# Minibinder substitutions against a bacterial flavin reductase like domain-containing protein

The binder covers a surface of helices, strands and loops on its target, a bacterial flavin reductase like domain-containing protein. Aromatic side chains lie there alongside arginines, a lysine and small polar residues. The binder is a 77-residue minibinder with three helices.

Target sequence: MAHKTIPIEELKFNPFTLIGNEWMLITAGNINSFNTMTASWGSLGYMWARPIASCVIRPQRFTRKFVEENEFFTLSFFNEEYRSALEICGKYSGKYVNKPEMAKLTPKEDEELKTVFFEQANLVLICKKIYFQDIIPENFLDKSIDNFYPAKDYHRMFIGEIVKVLKKER

Starting binder sequence: MTEEELELLEKILDEAFDEVEEELYNNPDFAEVLEEVKELIDEKFEDIDDEELYEILMAMVFENFDFLIQPNRGRNQ

Structure prediction before any mutation:
């Protein structure tokens, strides 16, 4: 089935289960050179008078350089039947393996923005990167959050404006 | 890297994190949990004698930490 652009106002979902339980793929680059990783941390919101999404990426993650070097990143969401594909993309490093091939995911390119997503995704958010900030440990008001950073490898947060929403047609 | 090497790394990675899974859920010191994971991996690699493969596995642990510690990892396995 093909993907169709829809207005963001037509979205209906619970972001806590969509991101935290169902997960997403963070993807950046072009069809000839891209990388992807599974993520369960992020946010959706409305800020700076626009719909935004955020994702966080540790400095050693191979996908991070692709998000840093490209104007856009995509967030792809999947039905449960693709859970094993998301496990592969979360468990391995794109530095050493071709994760989409191993996961049997078919990369596709949005013709307008030249961003990469996957044929199997049921929902895609195409995000134009508009801000980044490194997590600053001195700002943890709950100091136990620092426990997620035993190697002091604090995430970089990327905020993108959601500029296109793709939904898989039935 | 060969398919056999990938399968070996996946097996070791999964076994090490499965052994610490209950500790992760009980609100542990993640630095202590990572040290335990490293010790488990070191034990598995005593008989393999492949330093390059060991370094790749440890890079996966640190690179993919967020995925490896999440509570619903492998629930559909």

All structures and outcomes described here are computed predictions, and none comes from an experiment. Each mutant is made from, and compared with, the current lead, meaning the best design up to that point. Substitutions are always in the binder, and target residues are marked as such.

Mutant 1. N64Y scores above the starting design and becomes the current lead. On helix 3, the asparagine hydrogen bonds to target R61 and the backbone of target K91, whereas the tyrosine keeps only the packing against K91. Nearby, binder D66 gains a salt bridge to target R61, while binder F62 and E63 lose contact with target Q60. The benefit may come from the larger ring or from this rearrangement of its neighbours.

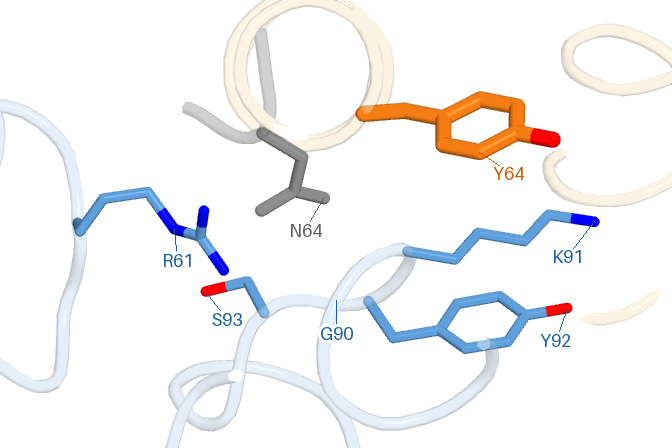
N64Y with target R61, K91 and Y92, showing the old side chain in gray, the new one in orange and target residues in blue. These views use one predicted model apiece and draw its polar contacts as dashes; some don't hold up in repeat predictions, and the text doesn't count them.

Mutant 2. D50E/E51D is predicted to be strongly deleterious. Neither D50, in a loop, nor E51, at the start of helix 3, has a consistent contact with the target, and both substitutions preserve the charge. Even so, the mutant has no reliable placement on the target, a result the contacts do not explain.

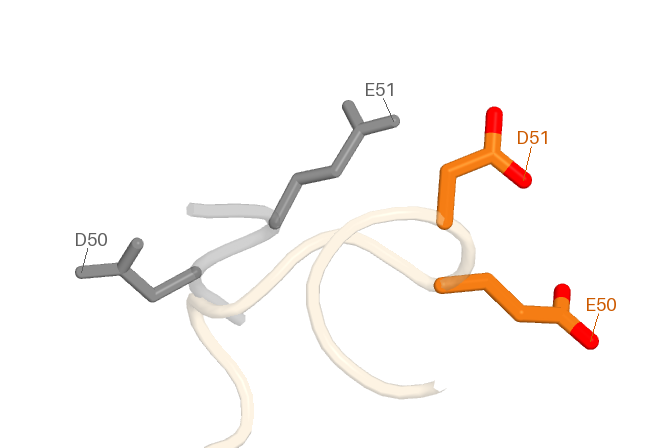
D50E/E51D overlaid on the earlier design's pose, with no target residue near enough to draw.

Mutant 3. A31Y/D66Y scores far below the current lead. A31 on helix 2 rests against target P150, and D66 on helix 3 forms salt bridges with target R58 and R61. With the tyrosines, the complex is no longer predicted with confidence. Losing the acid beside the arginines is a plausible cause, although added bulk at position 31 could also contribute.

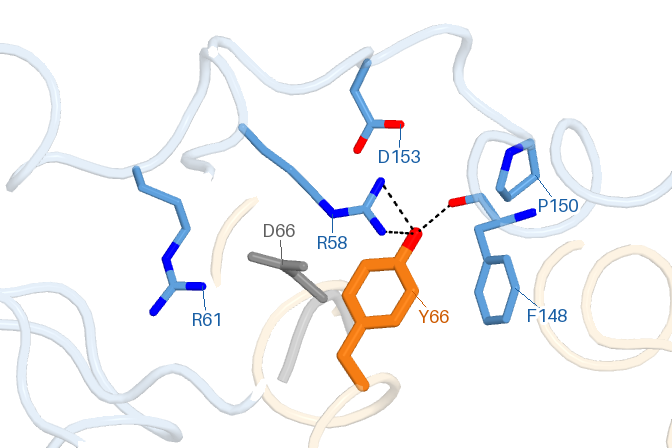
D66Y with target R58, R61, F148 and P150.

Mutant 4. For E63L, the predicted effect is strongly deleterious. The helix 3 glutamate makes a salt bridge with target R61 and a hydrogen bond to target S93. A leucine side chain can make neither, and no dependable binding mode emerges, which suggests that this site relies on polar pairing.

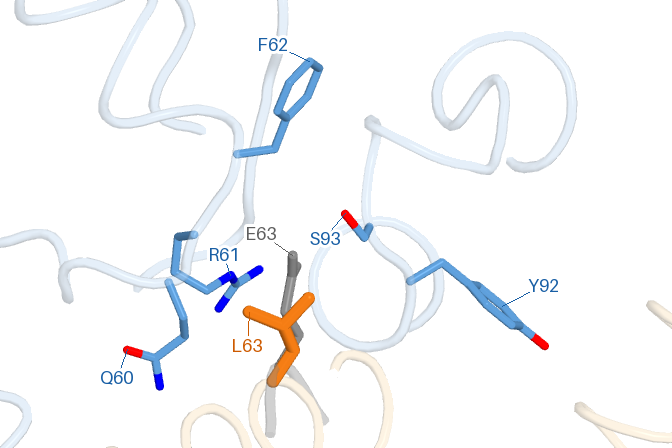
E63L overlaid on the earlier design's pose, near target Q60, R61 and S93.

Mutant 5. L34Y/F67W scores far below the current lead. L34 on helix 2 touches target P150, while F67 on helix 3 sits among target W23, T38, E87 and G90. Both replacements are larger, and the mutant's position on the target is uncertain. Crowding is a reasonable inference, but it cannot be assigned to either site alone.

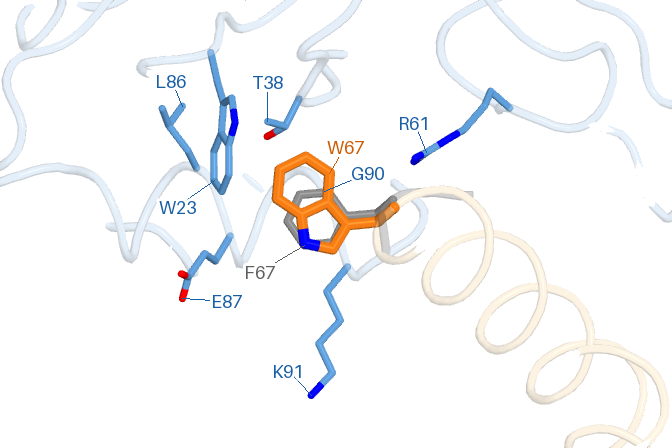
F67W among target W23, T38, E87, G90 and K91.

Mutant 6. E10L is predicted to be strongly beneficial and joins N64Y in the current lead. The helix 1 glutamate lies against target Y92, and leucine keeps that contact while also reaching target V97. A nonpolar side chain probably suits this patch better than a carboxylate, which is costly to shield from water. Binder L13 now packs against target Y92, and binder M1 against target Y96. Binder D14 exchanges its salt bridge to target K91 for a hydrogen bond to target Y92.

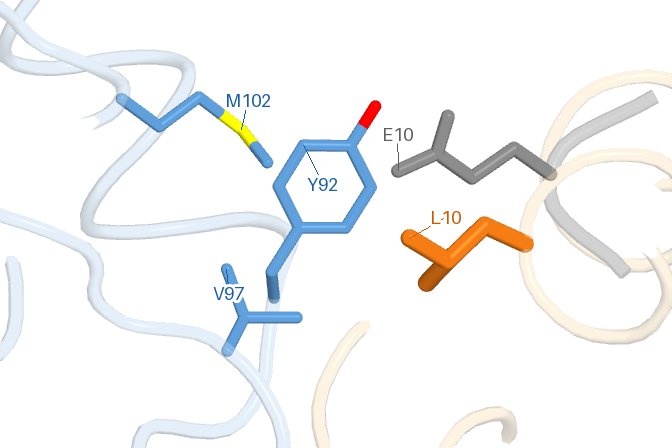
E10L with target Y92, V97 and M102.

Mutant 7. With D66Y/F67L, the design scores far below the current lead. The pair removes both the acid that bridges to target R58 and R61 and the ring that fits against target W23, T38, E87, G90 and K91. Either loss could account for the lack of a well-defined complex.

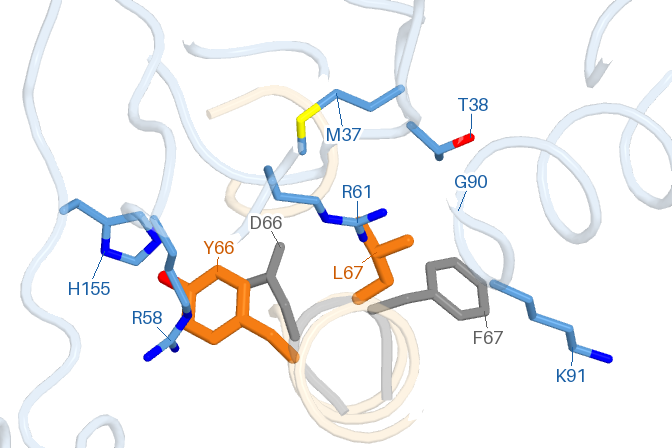
D66Y/F67L overlaid on the earlier design's pose, near target T38, R58, R61 and K91.

Mutant 8. A59D is predicted to be neutral and is not carried forward. The helix 3 alanine has no regular partner on the target, whereas aspartate forms a salt bridge with target K95 and both touches and hydrogen bonds to target Y96. These new interactions may only just repay the cost of taking water away from the charged group.

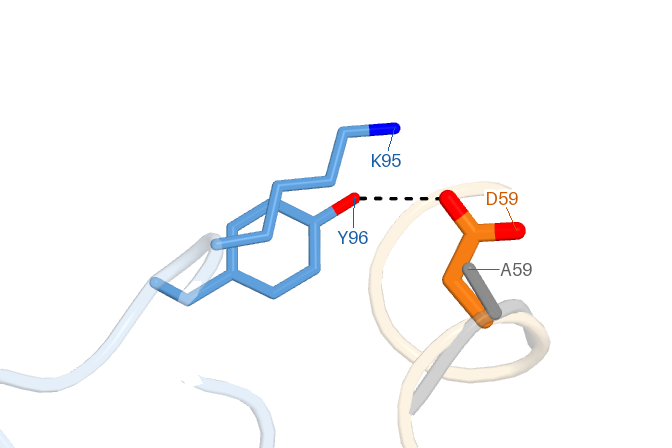
A59D beside target K95 and Y96.

Mutant 9. F30M/F67K is predicted to be strongly deleterious. F30 on helix 2 lies against target F148 and P150, and F67 occupies the site between target W23 and K91. The mutant lacks both rings and cannot be placed reliably. A positive charge in the largely packed environment of position 67 may be the greater problem, but the paired change does not establish that.

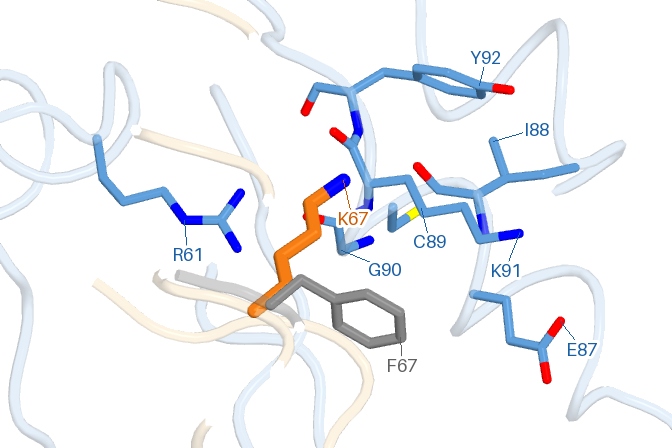
F67K overlaid on the earlier design's pose, near target R61, E87, G90 and K91.

Mutant 10. F67Q, made on its own, scores far below the current lead. A flexible polar amide replaces the ring that contacts target W23, T38, E87, G90 and K91, and the prediction no longer settles on a complex. This isolates position 67 as important. The mutants carrying tryptophan, leucine or lysine here are consistent with a need for phenylalanine's size and flat nonpolar shape, though each has a second substitution.

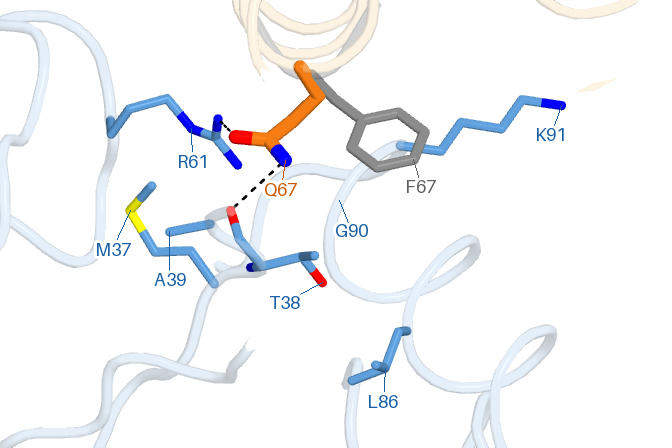
F67Q with target M37, T38, L86, G90 and K91.

Mutant 11. The prediction for M60W is strongly deleterious. On helix 3, methionine touches target Y96. Tryptophan extends that packing to target Y92, S93 and V97 and hydrogen bonds to the backbone of target K91. However, binder L10 loses target V97, and binder L13 and D14 stop packing against target Y92. The large ring appears to gain its contacts at the expense of helix 1.

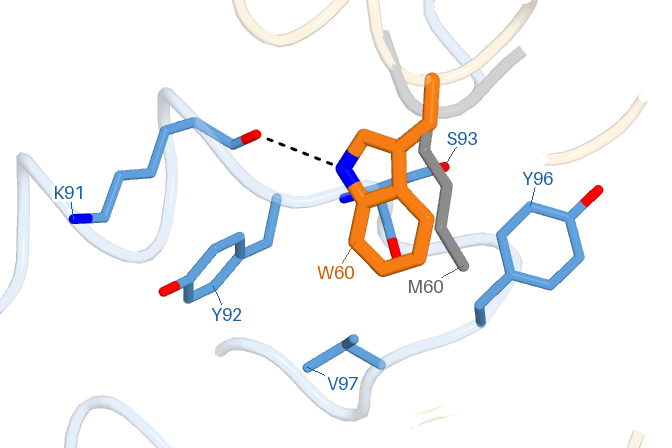
M60W with target K91, Y92, S93, Y96 and V97.

Mutant 12. F30I scores about level with the current lead, which keeps F30. Isoleucine covers target F148 and P150 just as phenylalanine does, so a nonpolar side chain without a ring seems sufficient here. Binder I69 loses its contact with target F148, and binder Q70 loses a backbone hydrogen bond to target S40, at no evident net cost.

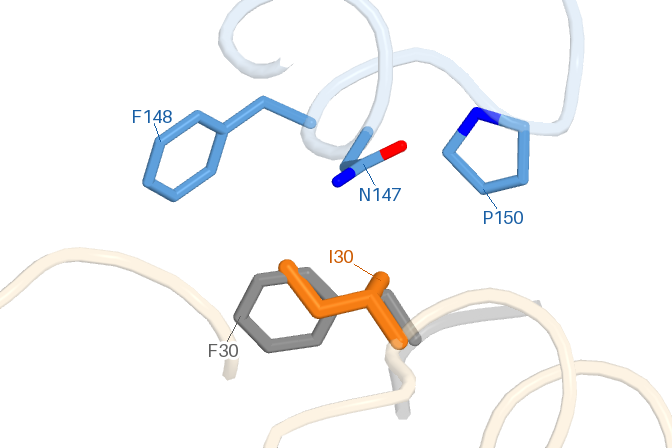
F30I beside target N147, F148 and P150.

Mutant 13. L68E/P71I is predicted to be beneficial, and both substitutions enter the current lead. Near the end of helix 3, L68 has no lasting target contact, and glutamate only grazes target K91. Isoleucine lies against target W23, as the proline does. Binder I69 gains contact with target P150, and binder R73 hydrogen bonds to the backbone of target G20. Replacing proline may relax the helix end, and glutamate may suit an exposed position, but neither substitution is tested alone.

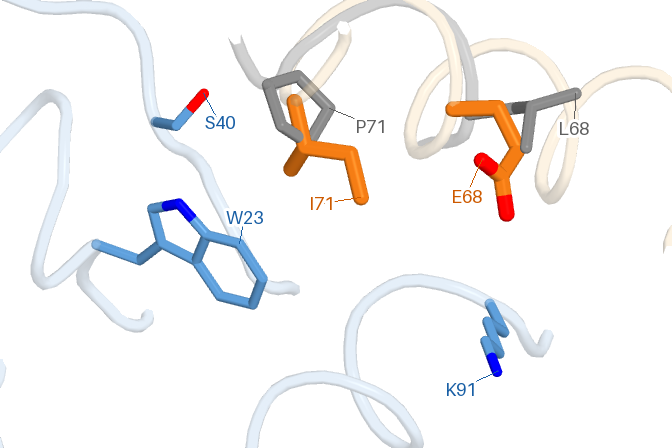
L68E/P71I with target W23, S40 and K91.

Mutant 14. D66W scores far below the current lead. Tryptophan cannot reproduce the aspartate's salt bridges to target R58 and R61, and no trustworthy arrangement of the complex results. This single substitution agrees with both mutants containing D66Y. Because only large aromatics are tried here, lost charge and added bulk both remain possible explanations.

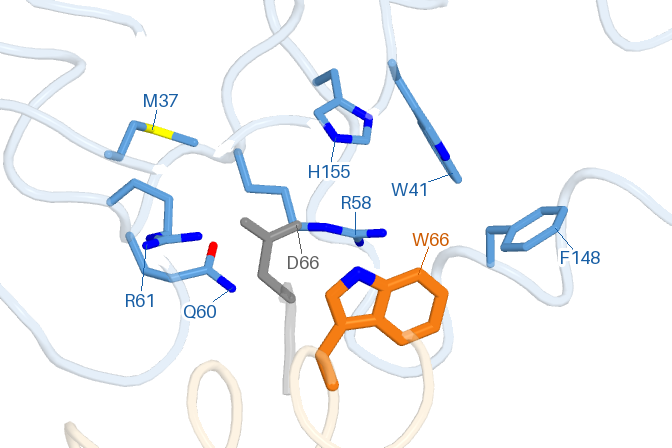
D66W among target W41, R58, R61, F148 and H155.

Mutant 15. Together, D14E/F62Y are predicted to be neutral and are not retained. On helix 1, glutamate preserves the aspartate's hydrogen bond and packing with target Y92. On helix 3, tyrosine stays against target Q60 and reaches target A151, but the backbone hydrogen bond to Q60 disappears. Binder Y64 also loses contact with target Y92. The similar chemistry of old and new side chains probably keeps the net effect small.

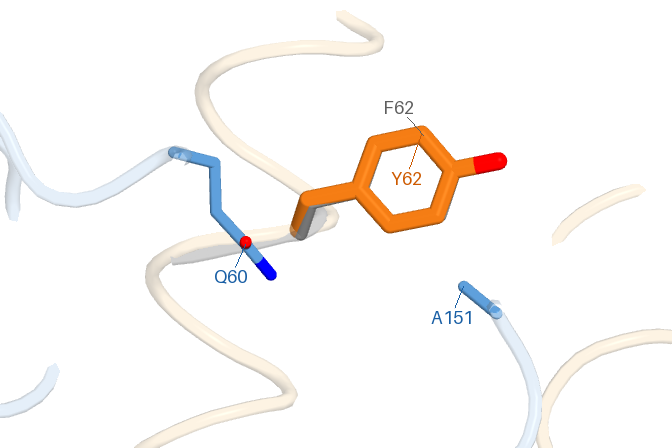
F62Y beside target Q60 and A151.

Mutant 16. L6V scores on a par with the current lead, so leucine stays. Either side chain at this helix 1 position only brushes target Y96 and V97, and shortening it presumably gives up little useful packing.

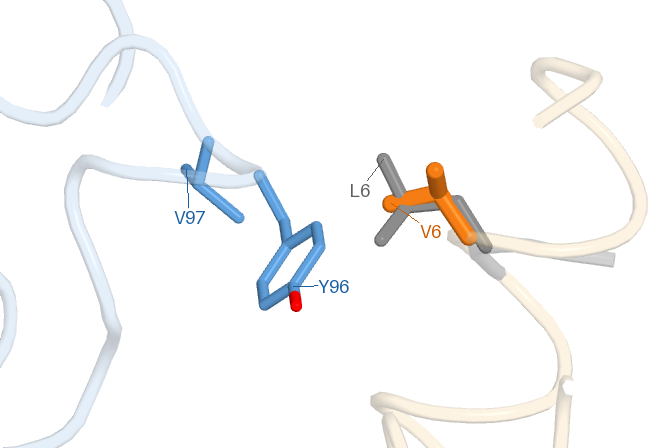
L6V near target Y96 and V97.

Mutant 17. L10I is predicted to be neutral and leaves the current lead unchanged. Isoleucine remains against target Y92 but no longer reaches target V97. Leucine's advantage over glutamate may therefore owe more to nonpolar character beside target Y92 than to the V97 contact itself.

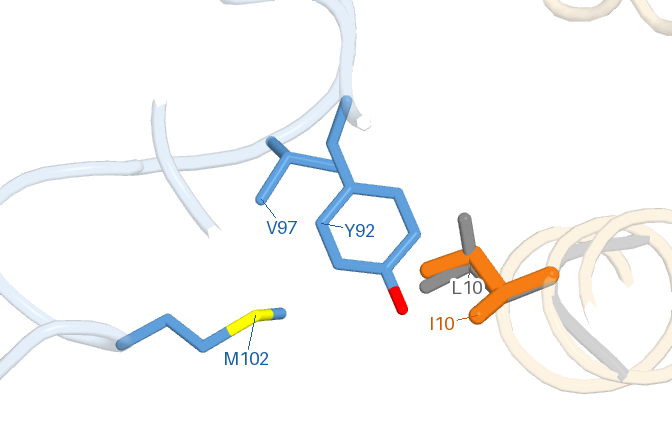
L10I with target Y92, V97 and M102.

## Overall best design

The best design is mutant 13, which carries E10L/N64Y/L68E/P71I relative to the start. It scores far above the starting design, and its interface is predicted with confidence.

Final binder sequence: MTEEELELLLKILDEAFDEVEEELYNNPDFAEVLEEVKELIDEKFEDIDDEELYEILMAMVFEYFDFEIQINRGRNQ

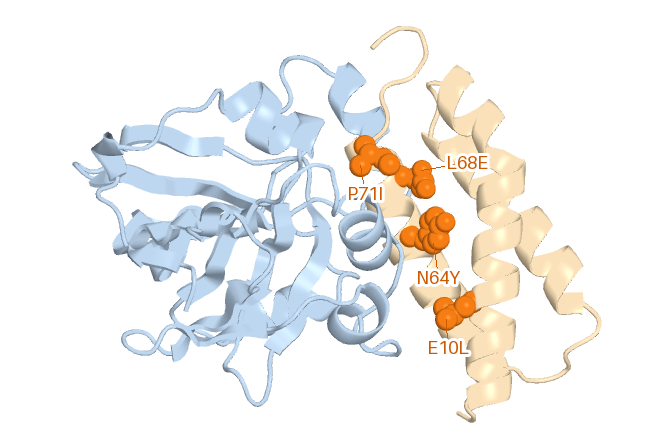
The whole final complex, with the target in pale blue, the binder in pale orange and side chains that differ from the start as orange spheres.

## What the target wants from a binder

The predictions favor an interface centred on binder helix 3, with an acid at position 63 for target R61 and S93, a small acid at 66 for target R58 and R61, and phenylalanine at 67 against target W23, T38, E87, G90 and K91. A single substitution at each of these positions is enough for a large predicted loss. Tyrosine is preferred to asparagine at 64, beside target K91 and Y92. Glutamate at 68 and isoleucine at 71 are favored as a pair.

On either side, the predictions favor nonpolar packing: leucine or isoleucine at binder position 10 against target Y92, and phenylalanine or isoleucine at 30 against target F148 and P150. Binder positions 6, 14, 59 and 62 tolerate the substitutions tried without benefit.

The predictions disfavor leucine at binder position 63, bulky aromatics at 66, polar side chains at 67 and tryptophan in place of methionine at 60. They also disfavor D50E/E51D, for no visible reason. Extra contacts alone do not make a better design, particularly when a larger side chain displaces the packing of its neighbours.